# Fitting a minibinder to an RHS repeat domain

A lone tryptophan sits on one of this target's strands, its broad indole ring among leucines and small polar side chains. The target is an RHS repeat domain-containing protein from Ideonella azotifigens, and the sequence here may be just one domain of it.

Target sequence: LLKQVTQADGSWTLNTYDDAHRLTDVSSSDGNSEHYELDNAGNRLTESYYKGTDPATKVLVKTITRTYDALGRLQSVSGL

Starting minibinder, 75 residues: SFARPLREFREFSQGFVRPPPGLSLAGYRRAFRIIKHYYVKEFVKRNPGASEAERRELERRLDGVMEELLAEIAQ

Predicted starting complex, target first:
């Protein structure tokens, strides 16, 4: 599922959702993009931040990785 | 077949054009490339046996639709 979100100032994002309606990708009019990896419970395991929106040329800037325990509580964060 | 991704790309991209926030042609081209990437990914997901050649052909056809839309905007 792809959706456009446009702000009053003319800026926009193109948001991608998976089949469970969870946000997985954001591409922004400012030229930056984000990608999320989710576990089966919907927790964000990985957040990847890119300069650029073109998959052939975008450059990974930062990756944040999280782990969760069996109760779904945040256990660790790395990549900050 | 490519009928579904071609139809869906055109439909979404035409809707994007209708809220005209004053984008330049370069701005529209950038947006259309993002939308194209999304529908190529959906095609590959639905067709895991598709060859690299099939994926490249879909990209070529989507580029054609994109250029048609850009030409219409430029009028």
């Amino acid at each position: 599922l792809l959706k456009q979100v446009t702000q009053a100032d003319g800026s926009w994002t193109l948001n991608t959702y998976d089949d469970a309606h969870r946000l997985t990708d954001v591409s922004s009019s400012d030229g930056n993009s984000e990608h999320y990896e989710l576990d089966n419970a919907g927790n964000r395991l990985t957040e990847s931040y890119y300069k650029g929106t073109d998959p052939a040329t975008k450059v990974l800037v930062k990756t944040i990785t999280r782990t969760y325990d069996a109760l779904g509580r945040l256990q660790s964060v790395s990549g900050l | 077949s490519f009928a579904r991704p071609l139809r869906e790309f055109r439909e979404f991209s035409q809707g994007f054009v209708r809220p005209p926030p004053g984008l330049s042609l370069a701005g529209y081209r950038r947006a259309f490339r993002i939308i194209k990437h999304y529908y190529v990914k959906e095609f590959v997901k639905r067709n895991p046996g598709a060859s690299e050649a099939e994926r490249r052909e879909l990209e070529r056809r989507l580029d054609g639709v994109m250029e048609e839309l850009l030409a219409e905007i430029a009028q």

All structures and binding effects here come from structure prediction, not from laboratory tests. Each mutant changes one binder residue in the template, meaning the best design so far.

## Mutant 1: proline 20 to arginine

Pro20 lies in a loop and has no contacts to assign, because the starting design finds no reliable position on the target. With arginine here, the predicted interaction is strongly favoured, and this mutant becomes the template. Arg20 hydrogen-bonds to the target's Gln4 and Thr6 and rests against its Trp12. Its reach and hydrogen-bond donors, which proline lacks, probably help anchor the binder.

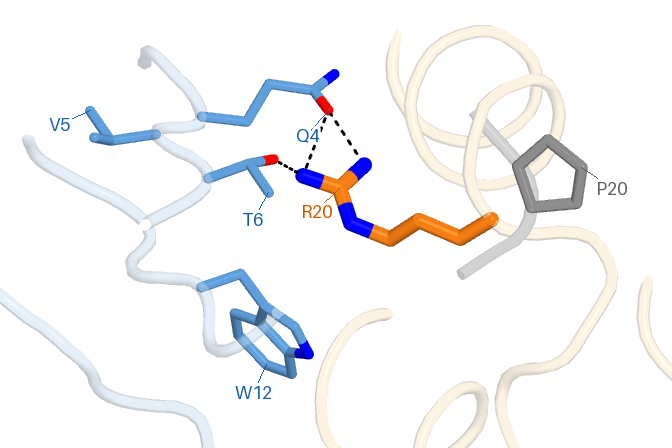
Proline 20 (gray) to arginine (orange), with the target's Gln4, Val5, Thr6 and Trp12 in blue. Only one of the repeated predictions is pictured each time, with dashes for its possible hydrogen bonds; some don't hold up in repeat predictions, and the text doesn't count them.

## Mutant 2: arginine 55 to isoleucine

Arg55, in helix 3, makes no lasting contact with the target. What isoleucine does to predicted binding is essentially nothing, so the template stays. Ile55 makes none either, suggesting that the position lies outside the interface.

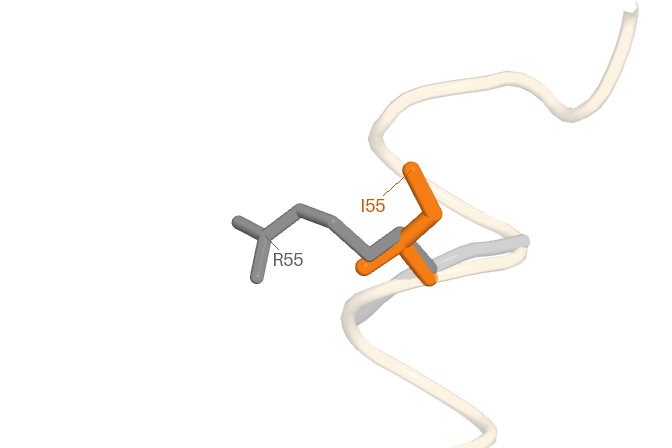
Arginine 55 to isoleucine, with no target residue near enough to draw.

## Mutant 3: tyrosine 39 to arginine

Tyr39, in helix 2, only grazes the target's Leu2. Carrying arginine, the binder is expected to attach less firmly, so tyrosine stays. Arg39 finds no steady partner, and the binder's Gly15, Ile34 and Ile35 lose contacts with the target's Gln4, Trp12 and Leu14, respectively. Tyrosine may help hold those residues in position.

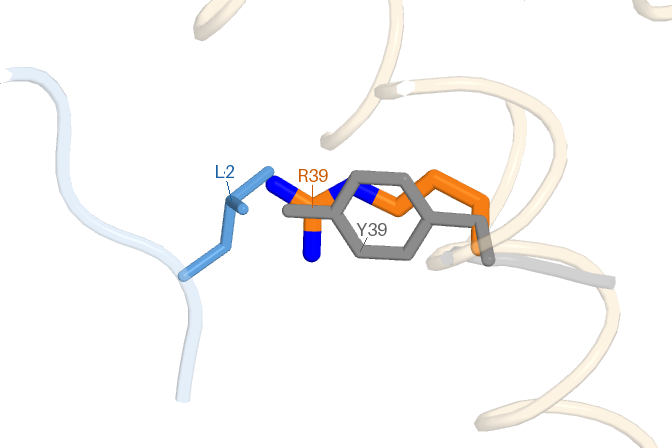
Tyrosine 39 to arginine, beside the target's Leu2.

## Mutant 4: phenylalanine 12 to asparagine

Phe12, in helix 1, lies against the target's Leu2, Lys3, Gln4 and Leu14. Under this mutation, the modelled interaction is strongly disfavoured. The binder no longer docks convincingly, probably because a small polar amide cannot replace a ring covering two leucines.

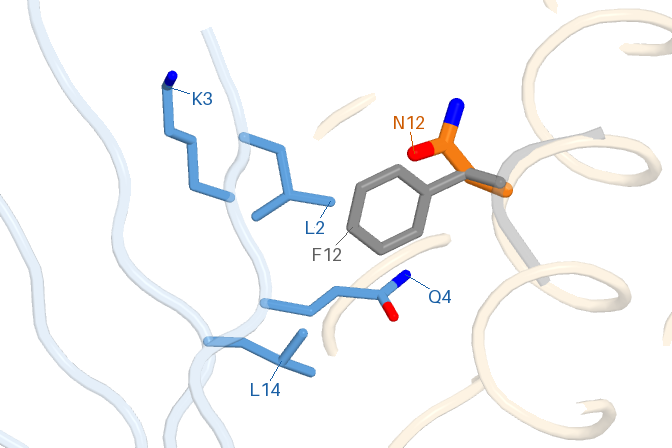
Phenylalanine 12 to asparagine, with the target's Leu2, Lys3, Gln4 and Leu14.

## Mutant 5: histidine 37 to arginine

His37, in helix 2, leans on Pro55 in a target loop. The mutation does next to nothing to predicted binding, and histidine stays. Arg37 keeps that contact and adds a salt bridge to the target's Asp54. Such pairs often gain little, since both charges must give up water to meet.

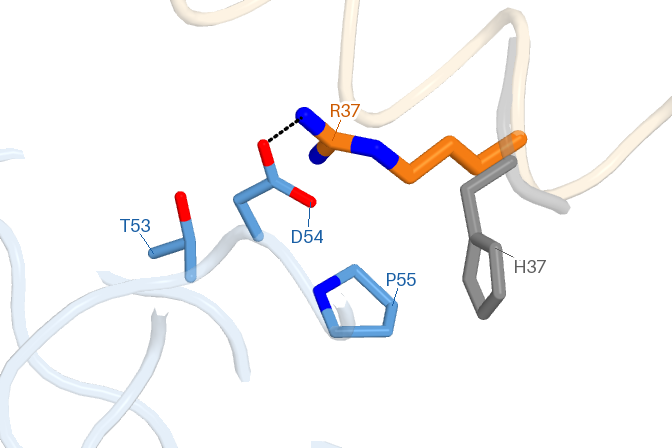
Histidine 37 to arginine, near the target's Thr53, Asp54 and Pro55.

## Mutant 6: alanine 31 to tyrosine

Ala31, in helix 2, sets its methyl group against the target's Trp12. Carrying tyrosine, the binder is predicted to attach far less firmly. No dependable bound arrangement emerges, most likely because the large ring needs space that the tryptophan occupies.

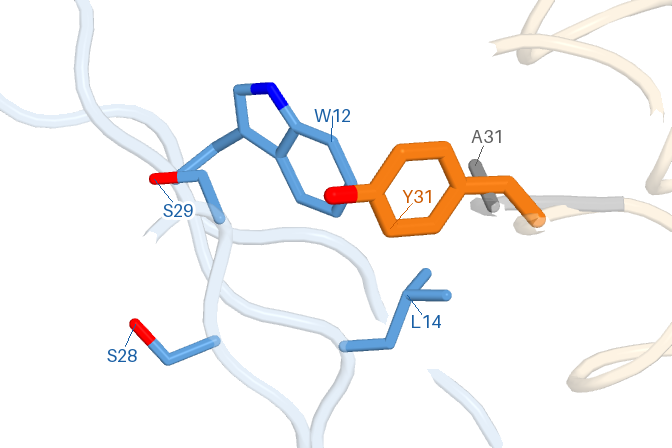
Alanine 31 to tyrosine, with the target's Trp12, Leu14, Ser28 and Ser29.

## Mutant 7: arginine 30 to glutamine

Arg30, in helix 2, hydrogen-bonds to the target's Thr53. With glutamine, the computed interaction is favoured, and the mutation joins Arg20 in the template. Gln30 settles against the target's Trp12 and hydrogen-bonds to its Ser28 backbone. Shedding arginine's bulky tip may allow an easier fit here.

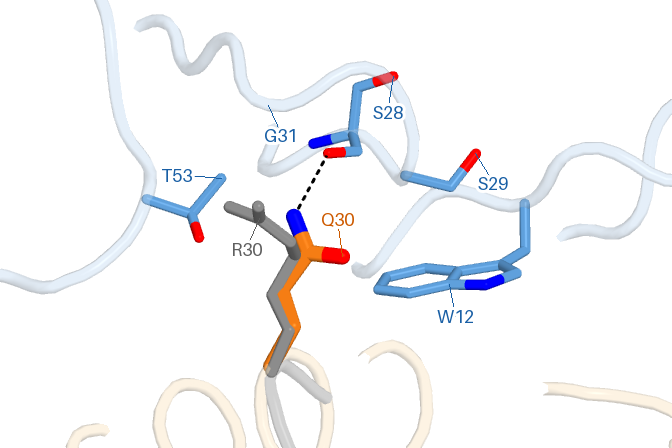
Arginine 30 to glutamine, with the target's Trp12, Ser28, Ser29, Gly31 and Thr53.

## Mutant 8: glycine 15 to glutamate

Gly15, in helix 1, hydrogen-bonds through its backbone to the target's Gln4. The effect on predicted binding is negligible, and glycine stays. Glu15 merely brushes that glutamine, so the bond appears dispensable.

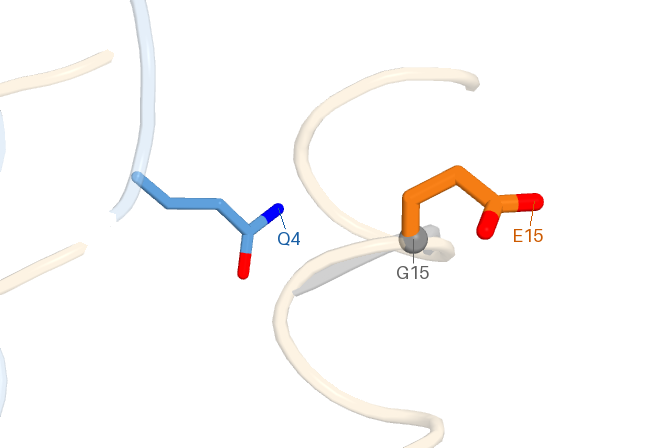
Glycine 15 to glutamate, beside the target's Gln4.

## Mutant 9: proline 19 to asparagine

Pro19, at the end of helix 1, just reaches the target's Gln4. Carrying asparagine, the binder is expected to attach more firmly, and this becomes the template.

Asn19 only skims the target's Gln4 and Thr6, but contacts shift around it. The binder's Arg20 now lies against the target's Gly10 and hydrogen-bonds to its backbone. Meanwhile the target's Gln4 loses its packing with the binder's Phe12 and its hydrogen bonds to Gly15 and Arg20. Removing proline's rigid ring may let the adjoining loop settle differently.

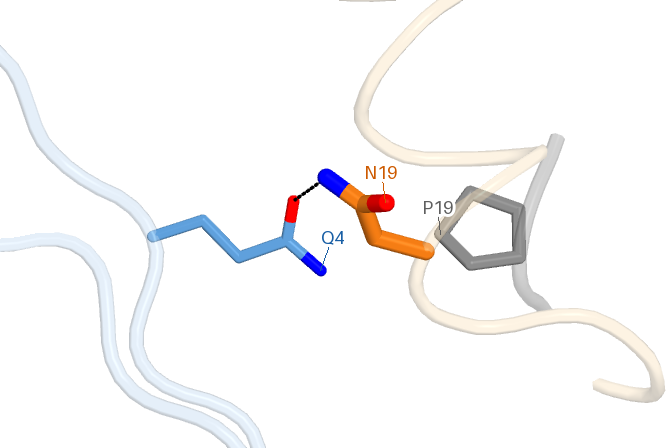
Proline 19 to asparagine, beside the target's Gln4.

## Mutant 10: glutamine 30 to lysine

In this template, Gln30 touches the target's Trp12 and hydrogen-bonds to its Ser29 backbone. With lysine, the predicted interaction is about the same, and glutamine stays. Lys30 only grazes the target's Ser29, Gly31 and Thr53. The earlier gain may therefore owe more to removing arginine than to glutamine's particular contacts.

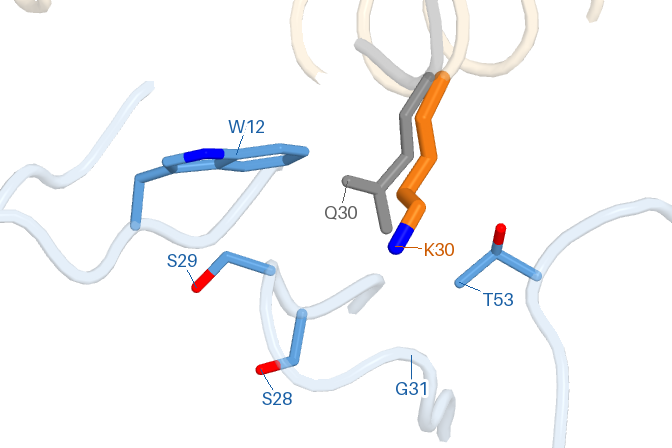
Glutamine 30 to lysine, with the target's Trp12, Ser28, Ser29, Gly31 and Thr53.

## Mutant 11: isoleucine 34 to threonine

Ile34, in helix 2, nestles among the target's Trp12, Leu14, Ser27 and Thr53. What threonine does to modelled binding is essentially nothing, so isoleucine stays. Thr34 still touches the target's Leu14 and Ser27 and hydrogen-bonds to the latter, while the binder's Gln30 gains a bond to the target's Ser28 backbone. These bonds may offset the lost packing.

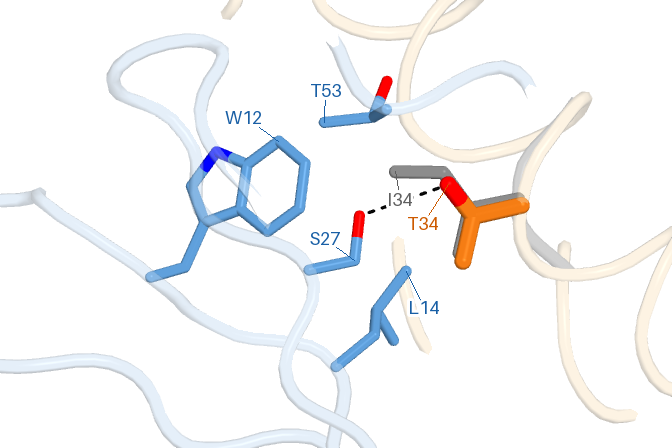
Isoleucine 34 to threonine, among the target's Trp12, Leu14, Ser27 and Thr53.

## Mutant 12: isoleucine 35 to threonine

Ile35, in helix 2, spans the target's Leu2 and Leu14. Carrying threonine here, the binder is predicted to attach far less firmly. Thr35 reaches only the first leucine. Unlike position 34, this spot seems to offer the hydroxyl no partner to make up for the missing hydrocarbon.

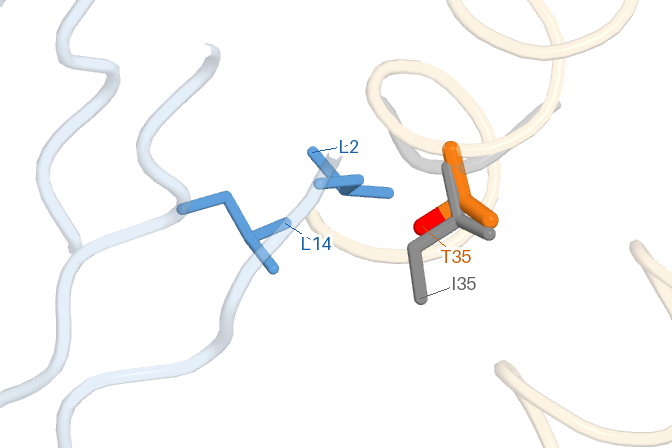
Isoleucine 35 to threonine, with the target's Leu2 and Leu14.

## Mutant 13: histidine 37 to tryptophan

His37 still rests on the target's Pro55. With tryptophan, the computed interaction is practically unaffected, and the template stands. Trp37 meets the same proline and nothing more, so the larger ring apparently has little to add.

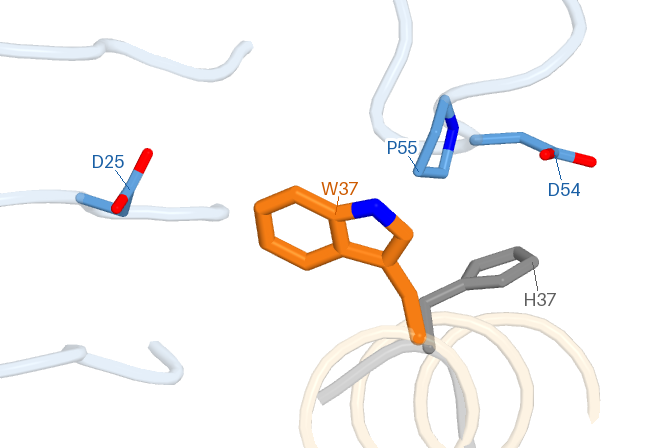
Histidine 37 to tryptophan, near the target's Asp25, Asp54 and Pro55.

## Mutant 14: alanine 31 to tyrosine

This mutation returns in a template that now has Gln30 and Asn19, with Ala31 still against the target's Trp12. Its predicted effect is to reduce binding sharply. Again the binder finds no reliable placement, which supports the idea that space here is tight.

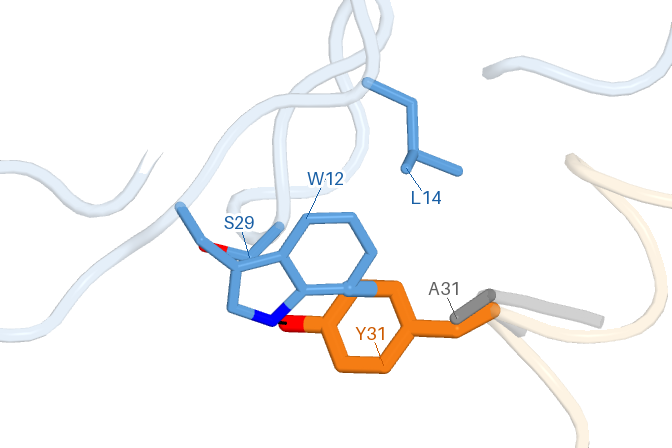
Alanine 31 to tyrosine, with the target's Trp12, Leu14 and Ser29.

## Mutant 15: asparagine 19 to threonine

Asn19 lightly touches the target's Gln4 and Thr6. Carrying threonine, the binder is expected to attach far less firmly. Thr19 does sit against that glutamine, so contacts do not explain the drop. Perhaps the helix end needs a backbone shape that asparagine adopts more readily than proline or branched threonine.

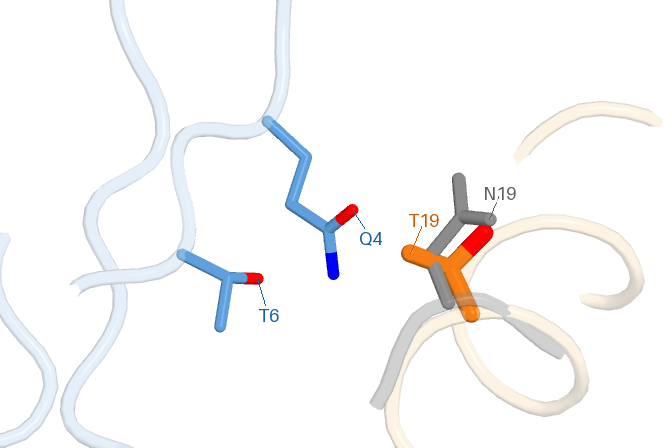
Asparagine 19 to threonine, beside the target's Gln4 and Thr6.

## Mutant 16: tyrosine 38 to valine

Tyr38, in helix 2, covers the target's Leu1, Leu2 and Thr16 and hydrogen-bonds to the Leu1 backbone. With valine, the modelled interaction is disfavoured. Val38 touches only the target's Leu2, and the lost reach and hydrogen bond probably account for the decline.

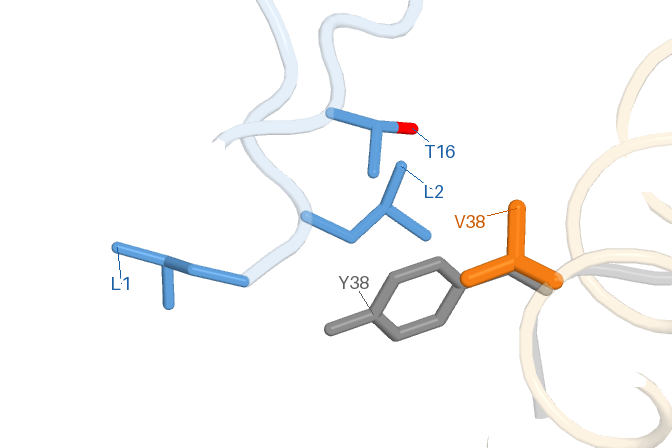
Tyrosine 38 to valine, with the target's Leu1, Leu2 and Thr16.

## Mutant 17: isoleucine 35 to tyrosine

Ile35 bridges the target's Leu2 and Leu14. What tyrosine does to predicted binding is reduce it greatly. No convincing complex forms. Taken with the threonine result, this suggests a snug, oily site that tolerates neither added bulk nor a smaller polar group.

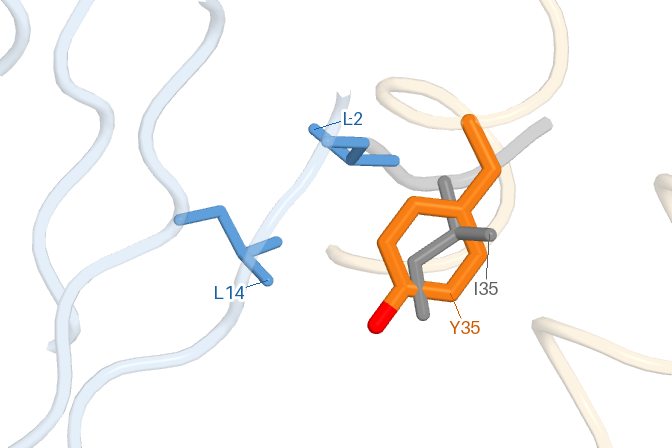
Isoleucine 35 to tyrosine, with the target's Leu2 and Leu14.

## Mutant 18: tyrosine 38 to methionine

Tyr38 lies across the target's Leu1, Leu2 and Thr16, bonded to the Leu1 backbone. Carrying methionine, the binder is predicted to attach far less firmly. Met38 keeps the target's Leu2 and Thr16 but loses Leu1, and the binder's Lys41 gains a salt bridge to the target's Asp25. Losing the Leu1 contacts probably hurts both replacements, though the contacts do not explain why methionine fares worse than valine.

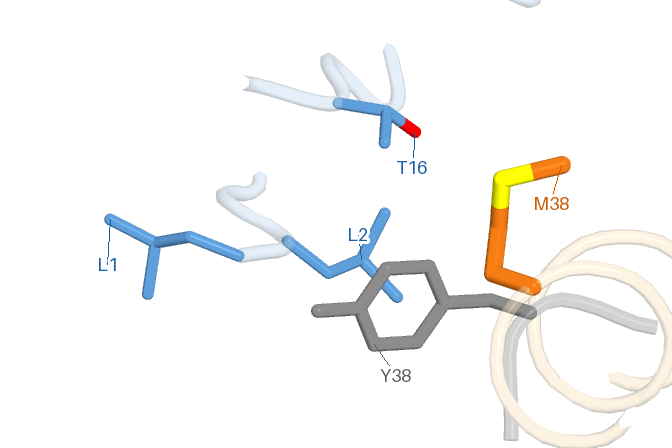
Tyrosine 38 to methionine, with the target's Leu1, Leu2 and Thr16.

## The final design

The best design is mutant 9, predicted to bind far better than the start. It combines proline 20 to arginine, arginine 30 to glutamine and proline 19 to asparagine, and its interface is modelled with confidence.

Final sequence: SFARPLREFREFSQGFVRNRPGLSLAGYRQAFRIIKHYYVKEFVKRNPGASEAERRELERRLDGVMEELLAEIAQ

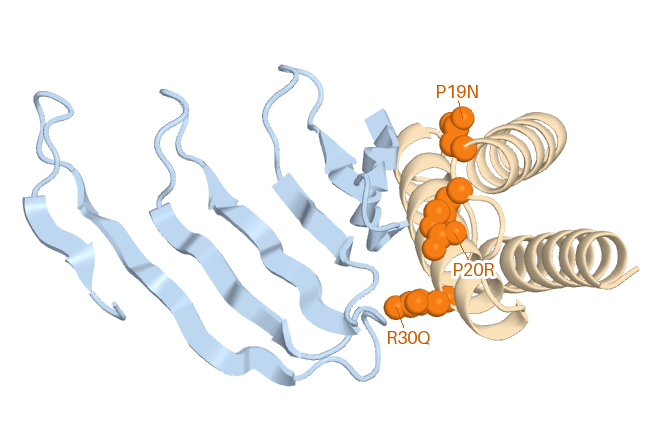
The final complex, with the target pale blue, the binder pale orange and the mutated side chains as orange spheres.

## What this target wants

The predictions favour hydrophobic cover over the target's Leu2, Trp12 and Leu14, supplied by the binder's Phe12, Phe16, Leu23, Ala31, Ile34, Ile35 and Tyr38. Among the residues tried, they prefer an aromatic ring at binder position 12, a tiny side chain at 31, a medium aliphatic one at 35, and tyrosine at 38, which both packs and hydrogen-bonds.

Around that core, they favour the binder's Arg20 reaching the target's Thr6 and Gly10, with asparagine at 19 and glutamine or lysine at 30. The binder's Arg33 and Lys45 form salt bridges to the target's Asp54 and Asp19, though no mutant tests their worth. Binder positions 15, 34, 37 and 55 accept the replacements tried without predicted gain.

The changes to avoid in the binder are bulk at 31 or 35, small polar residues at 12 or 35, threonine at 19, and giving up Tyr38 or Tyr39.